The starting design is a 70-residue minibinder with three helices, directed against a PemK/MazF family toxin from a type II toxin-antitoxin system of Lactobacillaceae. Its second helix lies across the target and supplies most of the interface, with the first and third helices adding contacts at the flanks. Every structure and every statement about binding here comes from computational prediction, not from measurement.

Target sequence: MVAPKQGDIIRIDAEPHAGREEGGHNPQSGNIQRPAIVISNNAYNQKTGLVICMPLTHDLKKDNRGLYYRLPDISSGLSGSVVTFQMPNYDFSGRNGKIVGHVSDKDLDNLLSKAYQILDKR

Starting binder sequence: MKELRRKFEEIAKVARRLPHPAQTALVFLLQDVEESPEPGSPEGRRLRRRIERAIERAMREGREQEARNA

Predicted starting complex, target first:
Amino acid sequence: MVAPKQGDIIRIDAEPHAGREEGGHNPQSGNIQRPAIVISNNAYNQKTGLVICMPLTHDLKKDNRGLYYRLPDISSGLSGSVVTFQMPNYDFSGRNGKIVGHVSDKDLDNLLSKAYQILDKR
Amino acid sequence: MKELRRKFEEIAKVARRLPHPAQTALVFLLQDVEESPEPGSPEGRRLRRRIERAIERAMREGREQEARNA
Repeated sequence: MVAPKQGDIIRIDAEPHAGREEGGHNPQSGNIQRPAIVISNNAYNQKTGLVICMPLTHDLKKDNRGLYYRLPDISSGLSGSVVTFQMPNYDFSGRNGKIVGHVSDKDLDNLLSKAYQILDKR
Repeated sequence: MKELRRKFEEIAKVARRLPHPAQTALVFLLQDVEESPEPGSPEGRRLRRRIERAIERAMREGREQEARNA
């Protein structure tokens, strides 16, 4: 099993979760995996077996200025955003992680900038 | 399920030209299949497999496109 790379889109078990955390539970089938983008670097992912990631959502009812990063879409009605203010740390194999895509370099740079802003010393 | 399959077919038409947006759209479509009323139906399982295969192709196309642009 190859460790995910920075910028990979993954699907991963998000349960258990708490409060406003993004989670995945379907009353018909139980827990379902949720998509996320890996923001931790390749060396971290490989050495620890963990990932730090930002969840994806396609619920756009909320104001997303500065809180959500809109990913490019193709006018299919299947678009979504990155929840840049959540950065869960997950055991990738322990949560049955699967790599299902990769964002562009431009989107990755923007997401890393958002992560840095959260940690910025002010 | 019919609408989700129709959306798949629309994404597939442009996936080669727009591999990164297609990957995003396919990931959300996969989520919609899993959240549908009958995700385990024969139609749901078949569509899930088609989506997963299209994701693999779009990932390969995206890597190739970025290599050409480097």

Along helix 2, binder P21 rests on target P72 and I74, and binder Q23 hydrogen-bonds to the backbone of target H102. Binder F28 lies against target L56, T57, H58, S79 and G80, while binder E34 pairs with target R11. Helix 1 covers target I74 and L78, and helix 3 reaches target V100 and G101. Each mutant is made from and compared with the reference, meaning the best design so far. All mutations are in the binder.

The combination of K7V, R48F and M59L weakens predicted binding. In the reference, K7 of helix 1 leans on target L78, while in helix 3 R48 sits near the like charge of target R11 and M59 covers target V100 and G101. The mutant cannot be placed reliably on the target, so its contacts are unknown and no single mutation can be blamed.

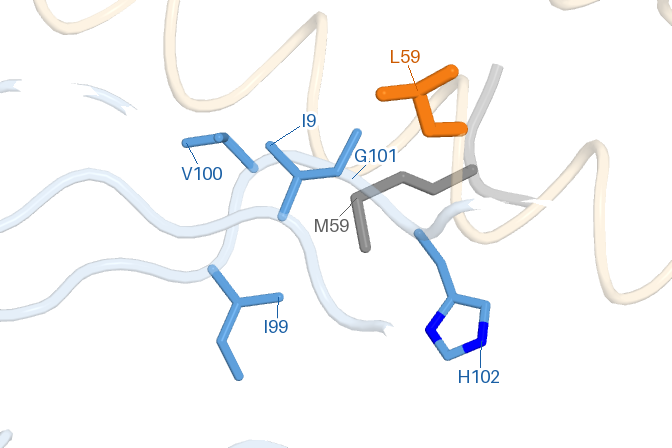
M59L is overlaid on the reference pose near target V100 and G101, with the old side chain gray, the new one orange and target residues blue. Here and below, any dashes link polar atoms that lie close in one sampled model; the text goes by what most predictions agree on, which may be fewer bonds.

Q23E, in helix 2, is disfavored by the calculation. The glutamine hydrogen-bonds to the backbone of target H102, and the mutant has no well-defined binding mode. Glutamate is nearly the same shape but is charged and lacks the amide's donor group, which suggests that this site prefers a neutral hydrogen-bond donor.

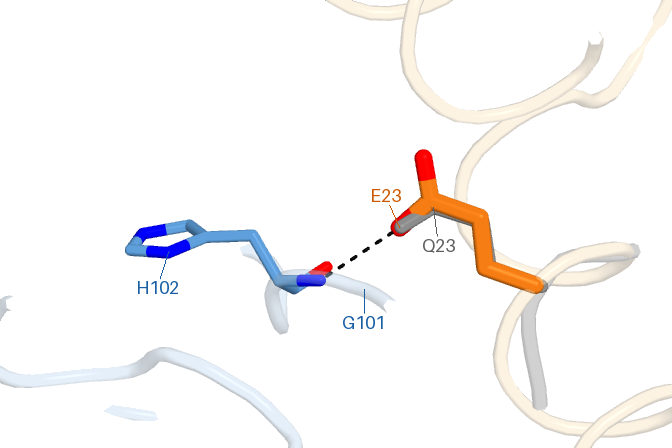
Q23E is shown beside target G101 and H102.

With V14P, V27L and E35N together, predicted binding is much weaker. V14 of helix 1 originally grazes target I74. In helix 2, V27 fits among target I9, P35 and V100, and E35 touches target I32 and pairs with target R34. No dependable complex emerges for the mutant. A proline-distorted helix, crowding by leucine and a lost charge pair are all possible causes.

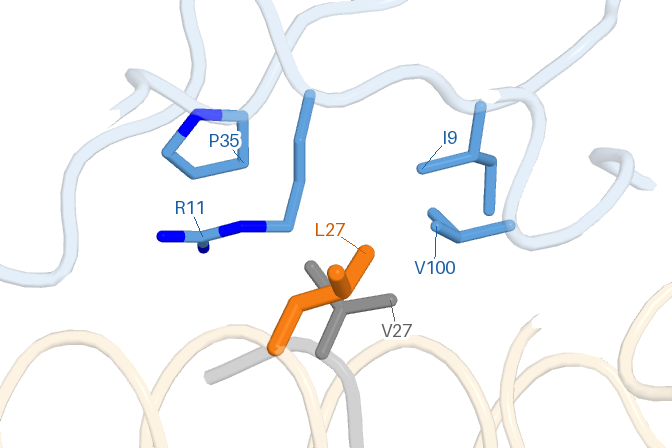
V27L is shown among target I9, R11, P35 and V100.

L18Q, in the loop between helices 1 and 2, has a large positive predicted effect, and this mutant becomes the reference. Glutamine lies against target I74 just as leucine does. Elsewhere, binder E66 gains a hydrogen bond to the backbone of target D105, while binder H20 loses its bond to the backbone of target H102, and binder K7 and V27 part from target L78 and I9, respectively. These exchanges do not readily explain so large a gain, though a polar side chain may suit this loop better.

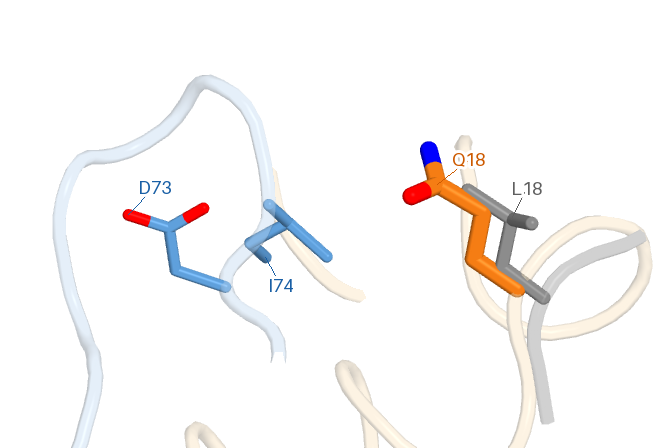
L18Q is shown next to target D73 and I74.

The mutant carrying P21R, L30D and E34Y, all in helix 2, is strongly disfavored by the calculation. In the reference, P21 sits on target P72, D73 and I74, and target R11 is held by both nonpolar contact with L30 and a salt bridge with E34. The mutant's placement is uncertain, plausibly because both ends of the main binding helix are disturbed at once.

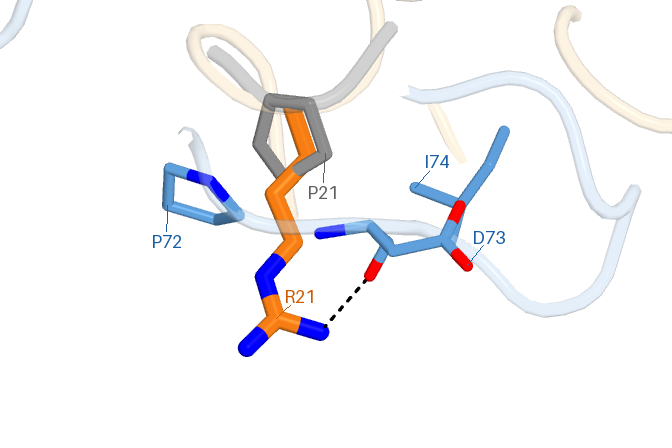
P21R is shown against target P72, D73 and I74.

P21K, Q23N and E66Q jointly make predicted binding much weaker. Lysine only brushes target I74, giving up the proline's broader fit. The shorter asparagine bonds to the backbone of target V100 instead of H102 and touches target G101. In helix 3, Q66 loses the glutamate's hold on target S104 and D105. Other contacts rearrange too, with binder K7 regaining target L78 and binder I11 leaving target I74, so the cost cannot be assigned to one site.

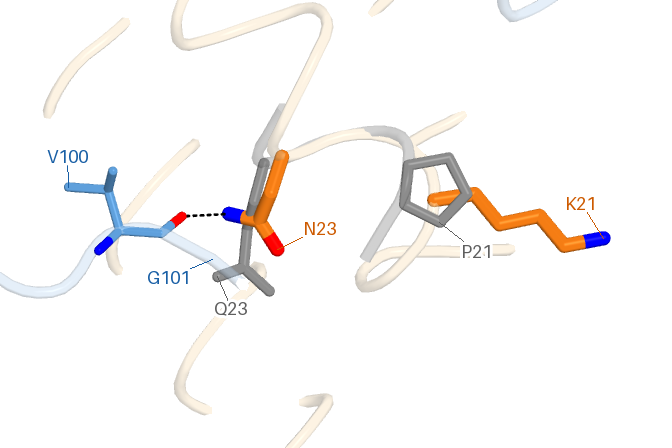
P21K and Q23N are shown with target V100 and G101, with the reference binder overlaid on the mutant's pose.

For Q18R, V27A and I55H, the predicted effect is strongly negative. The replaced residues all meet nonpolar surface: Q18 at target I74, V27 at target P35 and V100, and I55 of helix 3 at target V100. The calculation does not settle on a bound arrangement. Alanine would fill less of this surface, and arginine and histidine may be too polar for it, but their effects are not separated.

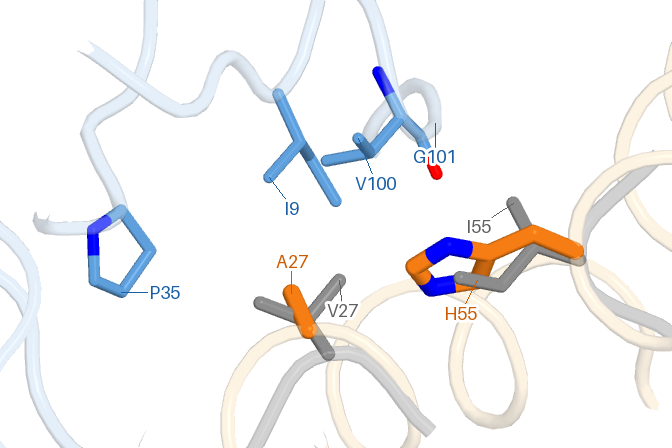
V27A and I55H are shown near target I9, P35, V100 and G101.

G40R, in the loop between helices 2 and 3, greatly weakens predicted binding. The glycine has no persistent contact with the target and the mutant cannot be positioned reliably, so contacts offer no explanation. Glycine allows backbone angles that other residues adopt poorly, and the loop may need that freedom to arrange the helices.

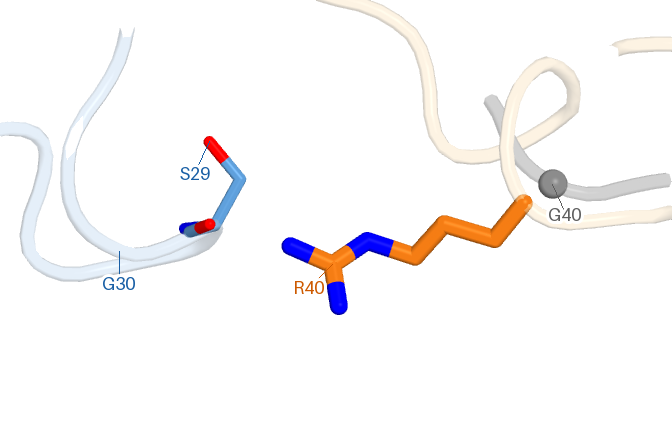
G40R is overlaid on the reference pose near target S29 and G30.

The set of E9D, T24V and I55M is favored by the calculation, and all three mutations pass into the reference. Binder position 9, in helix 1, stays out of the interface. In helix 2, T24 only skims target L71 and G80, whereas valine, with a methyl in place of the hydroxyl, settles against target L71. M55 keeps the contact with target V100, which binder M59 now joins, although binder E35 loses its hold on target I32 and R34. Better nonpolar packing is a reasonable reading, but no one mutation can take the credit.

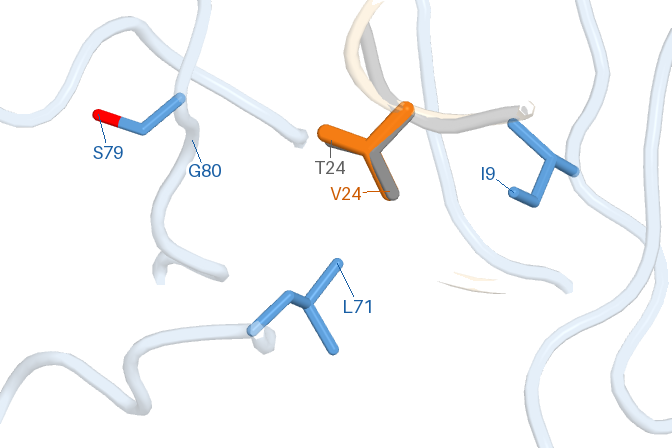
T24V is shown with target I9, L71, S79 and G80.

F8L leaves predicted binding essentially unchanged and is not retained. Neither side chain at this helix 1 position engages the target steadily, and leucine presumably preserves enough hydrophobic character for any role within the binder.

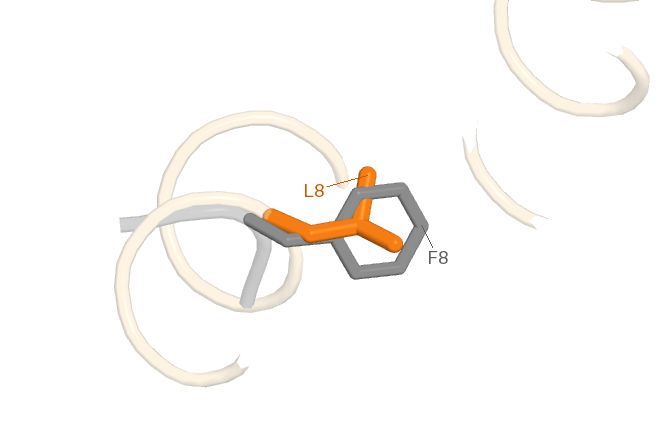
F8L is shown with no target residue close enough to draw.

Combining Q23E, L29F and E35H in helix 2 has a large negative predicted effect. In the reference, Q23 bonds to the backbone of target H102, L29 rests on target L78, and E35 is at the fringe of target I32. The mutant yields no trustworthy complex. Q23E is already unfavorable alone in the starting design and probably contributes, while the two ring-bearing replacements may add to the loss.

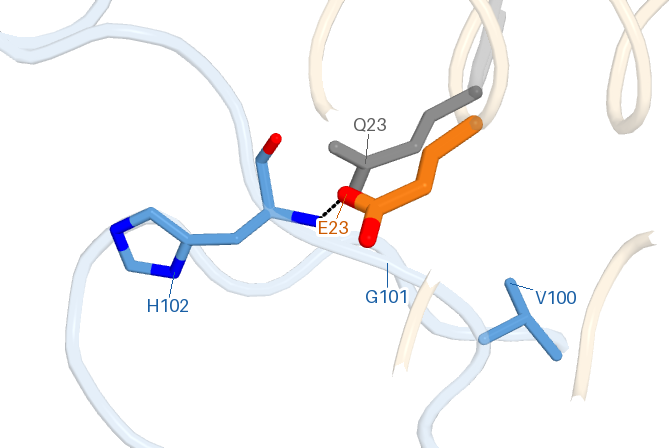
Q23E is shown alongside target V100, G101 and H102.

When V14G, Q31K and E35D are introduced, predicted binding is far weaker. V14 lies against target I74, but glycine scarcely reaches it, and binder I11 loses that contact too. In helix 2, Q31 makes only glancing contact with target P35 and H58, as lysine does with target I32, Q33 and P35. D35 gains a hydrogen bond to target N26, which does not rescue the mutant. Glycine may loosen helix 1 and uncover target I74, though it is not tested alone.

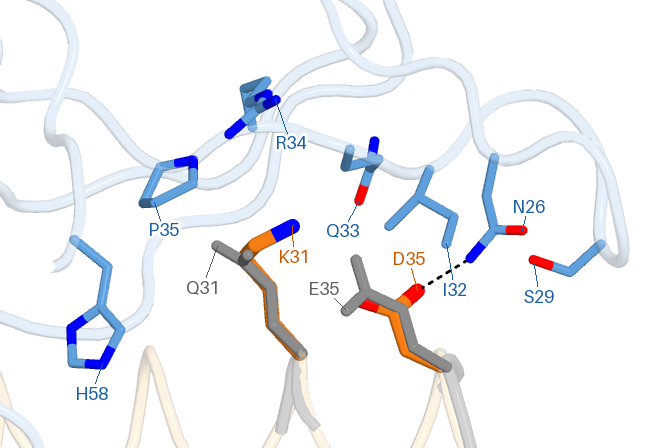
Q31K and E35D are shown with target N26, I32, Q33, R34, P35 and H58.

R5E, P39A and S41T together are about neutral in the calculation, and the reference stays as it is. Binder position 5 is in helix 1 and the other two are in the loop after helix 2, all without lasting target contact before or after. The loop thus appears to tolerate these modest changes on either side of G40.

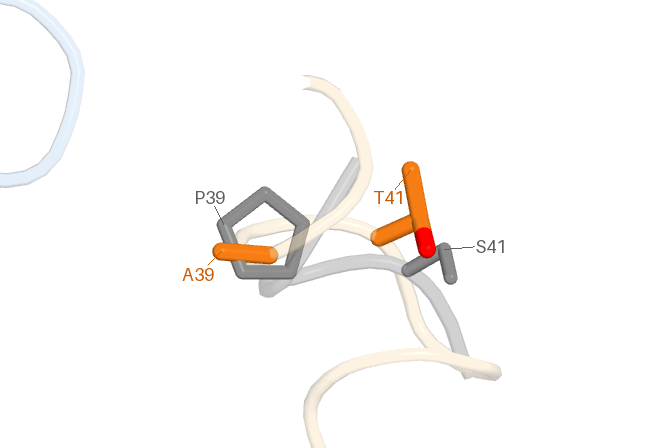
P39A and S41T are shown with no target residue near enough to include.

H20Y, at the start of helix 2, is heavily disfavored by the calculation. Histidine lies against target V103 and S104, whereas the tyrosine mutant has no clear position on the target. The longer side chain may not fit the space that the compact imidazole ring occupies.

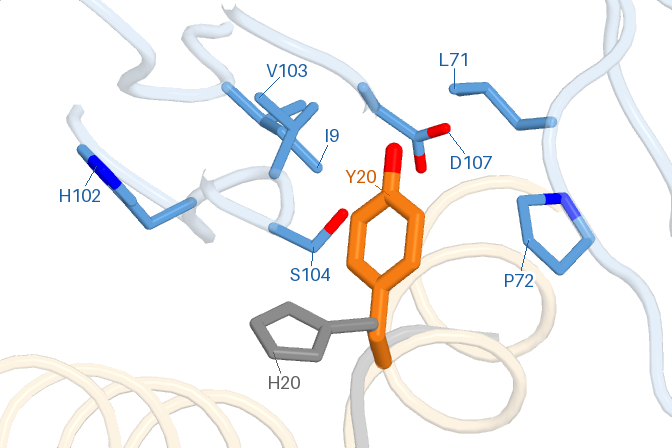
H20Y is overlaid on the reference pose near target H102, V103, S104 and D107.

R48Q has no appreciable predicted effect and is not carried forward. It removes a positive charge in helix 3 from the vicinity of target R11, and the glutamine forms no stable contact in its place. Any repulsion between the two arginines therefore seems to cost little.

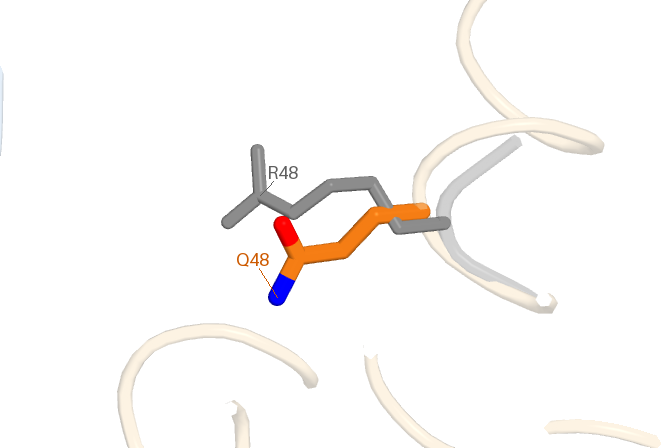
R48Q is shown with no target residue within drawing range.

With E34G, predicted binding is weaker. The glutamate, near the end of helix 2, forms a salt bridge with target R11, and glycine leaves no lasting contact there. This single mutation suggests that the charge pair is useful, although glycine may also destabilize the helix.

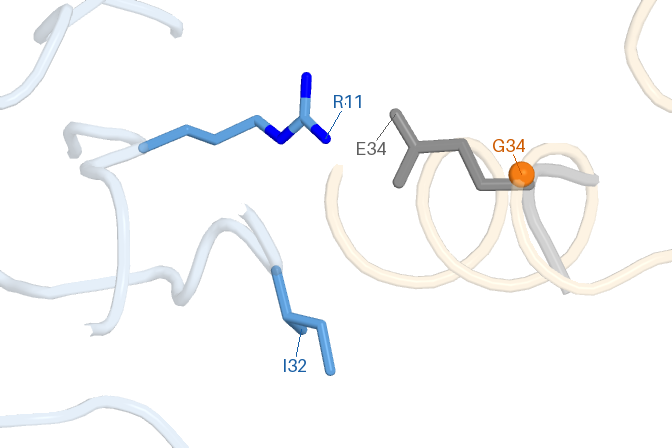
E34G is shown beside target R11 and I32.

For I11L, P21R and V24M, the predicted effect is large and negative. Leucine keeps the contact with target I74. Arginine retains target P72 and I74, loses target D73 and adds a salt bridge to target D107, while methionine extends beyond target L71 to target I9 and L56. Among other gains, binder D32 hydrogen-bonds to target H58, but binder E66 loses its packing and hydrogen bond at target S104 and D105. The added contacts do not account for the outcome; the bulkier residues may shift the binder at the expense of helix 3.

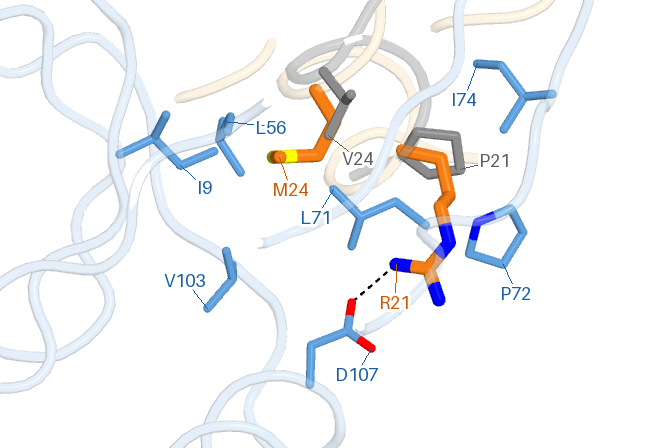
V24M and P21R are shown among target I9, L56, L71, P72, I74 and D107.

A12V makes little difference to predicted binding and is not adopted. Neither alanine nor valine at this helix 1 position stays in contact with the target, so the extra bulk apparently falls outside the interface.

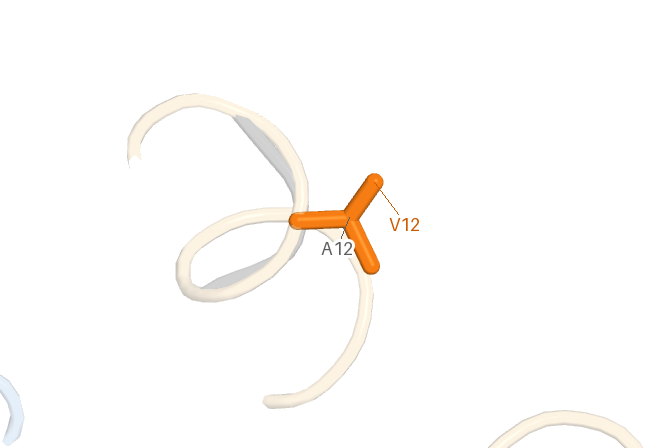
A12V is shown with no target residue close enough to appear.

The best design overall carries E9D, L18Q, T24V and I55M. Its predicted binding is much stronger than that of the starting design, and its interface is modelled with confidence.

Final binder sequence: MKELRRKFDEIAKVARRQPHPAQVALVFLLQDVEESPEPGSPEGRRLRRRIERAMERAMREGREQEARNA

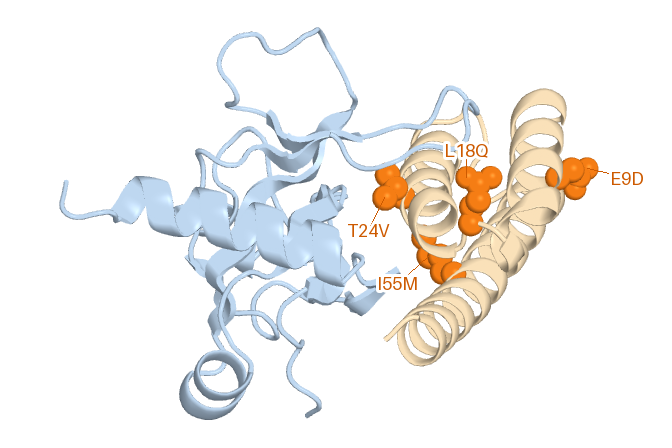
The final complex is shown with the target pale blue, the binder pale orange and the side chains that differ from the start as orange spheres.

The predictions favor a binder that lays a largely nonpolar helix face across this target, with polar anchors near either end. In the binder's helix 2, P21 covers target P72 to I74, V24 meets target L71, V27 meets target P35 and L29 meets target L78. Binder F28 spreads over target L56 to H58 and L78 to G80, although no mutant tests it. At the flanks, binder I11 and V14 cover target I74, where glutamine is strongly preferred to leucine at binder position 18. Binder M55 and M59 cover target V100, and binder E66 reaches target S104 and D105.

Single mutations give the clearest guidance on the anchors. They favor histidine over tyrosine at binder position 20, a neutral amide at position 23 for the backbone of target H102, and an acidic residue at position 34 for target R11. Away from the contacts, they favor glycine over arginine at binder position 40. Evidence from combined mutants is less direct, but it argues against long basic residues at binder position 21, helix-breaking residues at position 14, and either enlarging or shrinking V27. The changes tried at binder positions 5, 8, 12, 39, 41 and 48 make little predicted difference, and adding contacts with larger side chains is not by itself enough to strengthen predicted binding.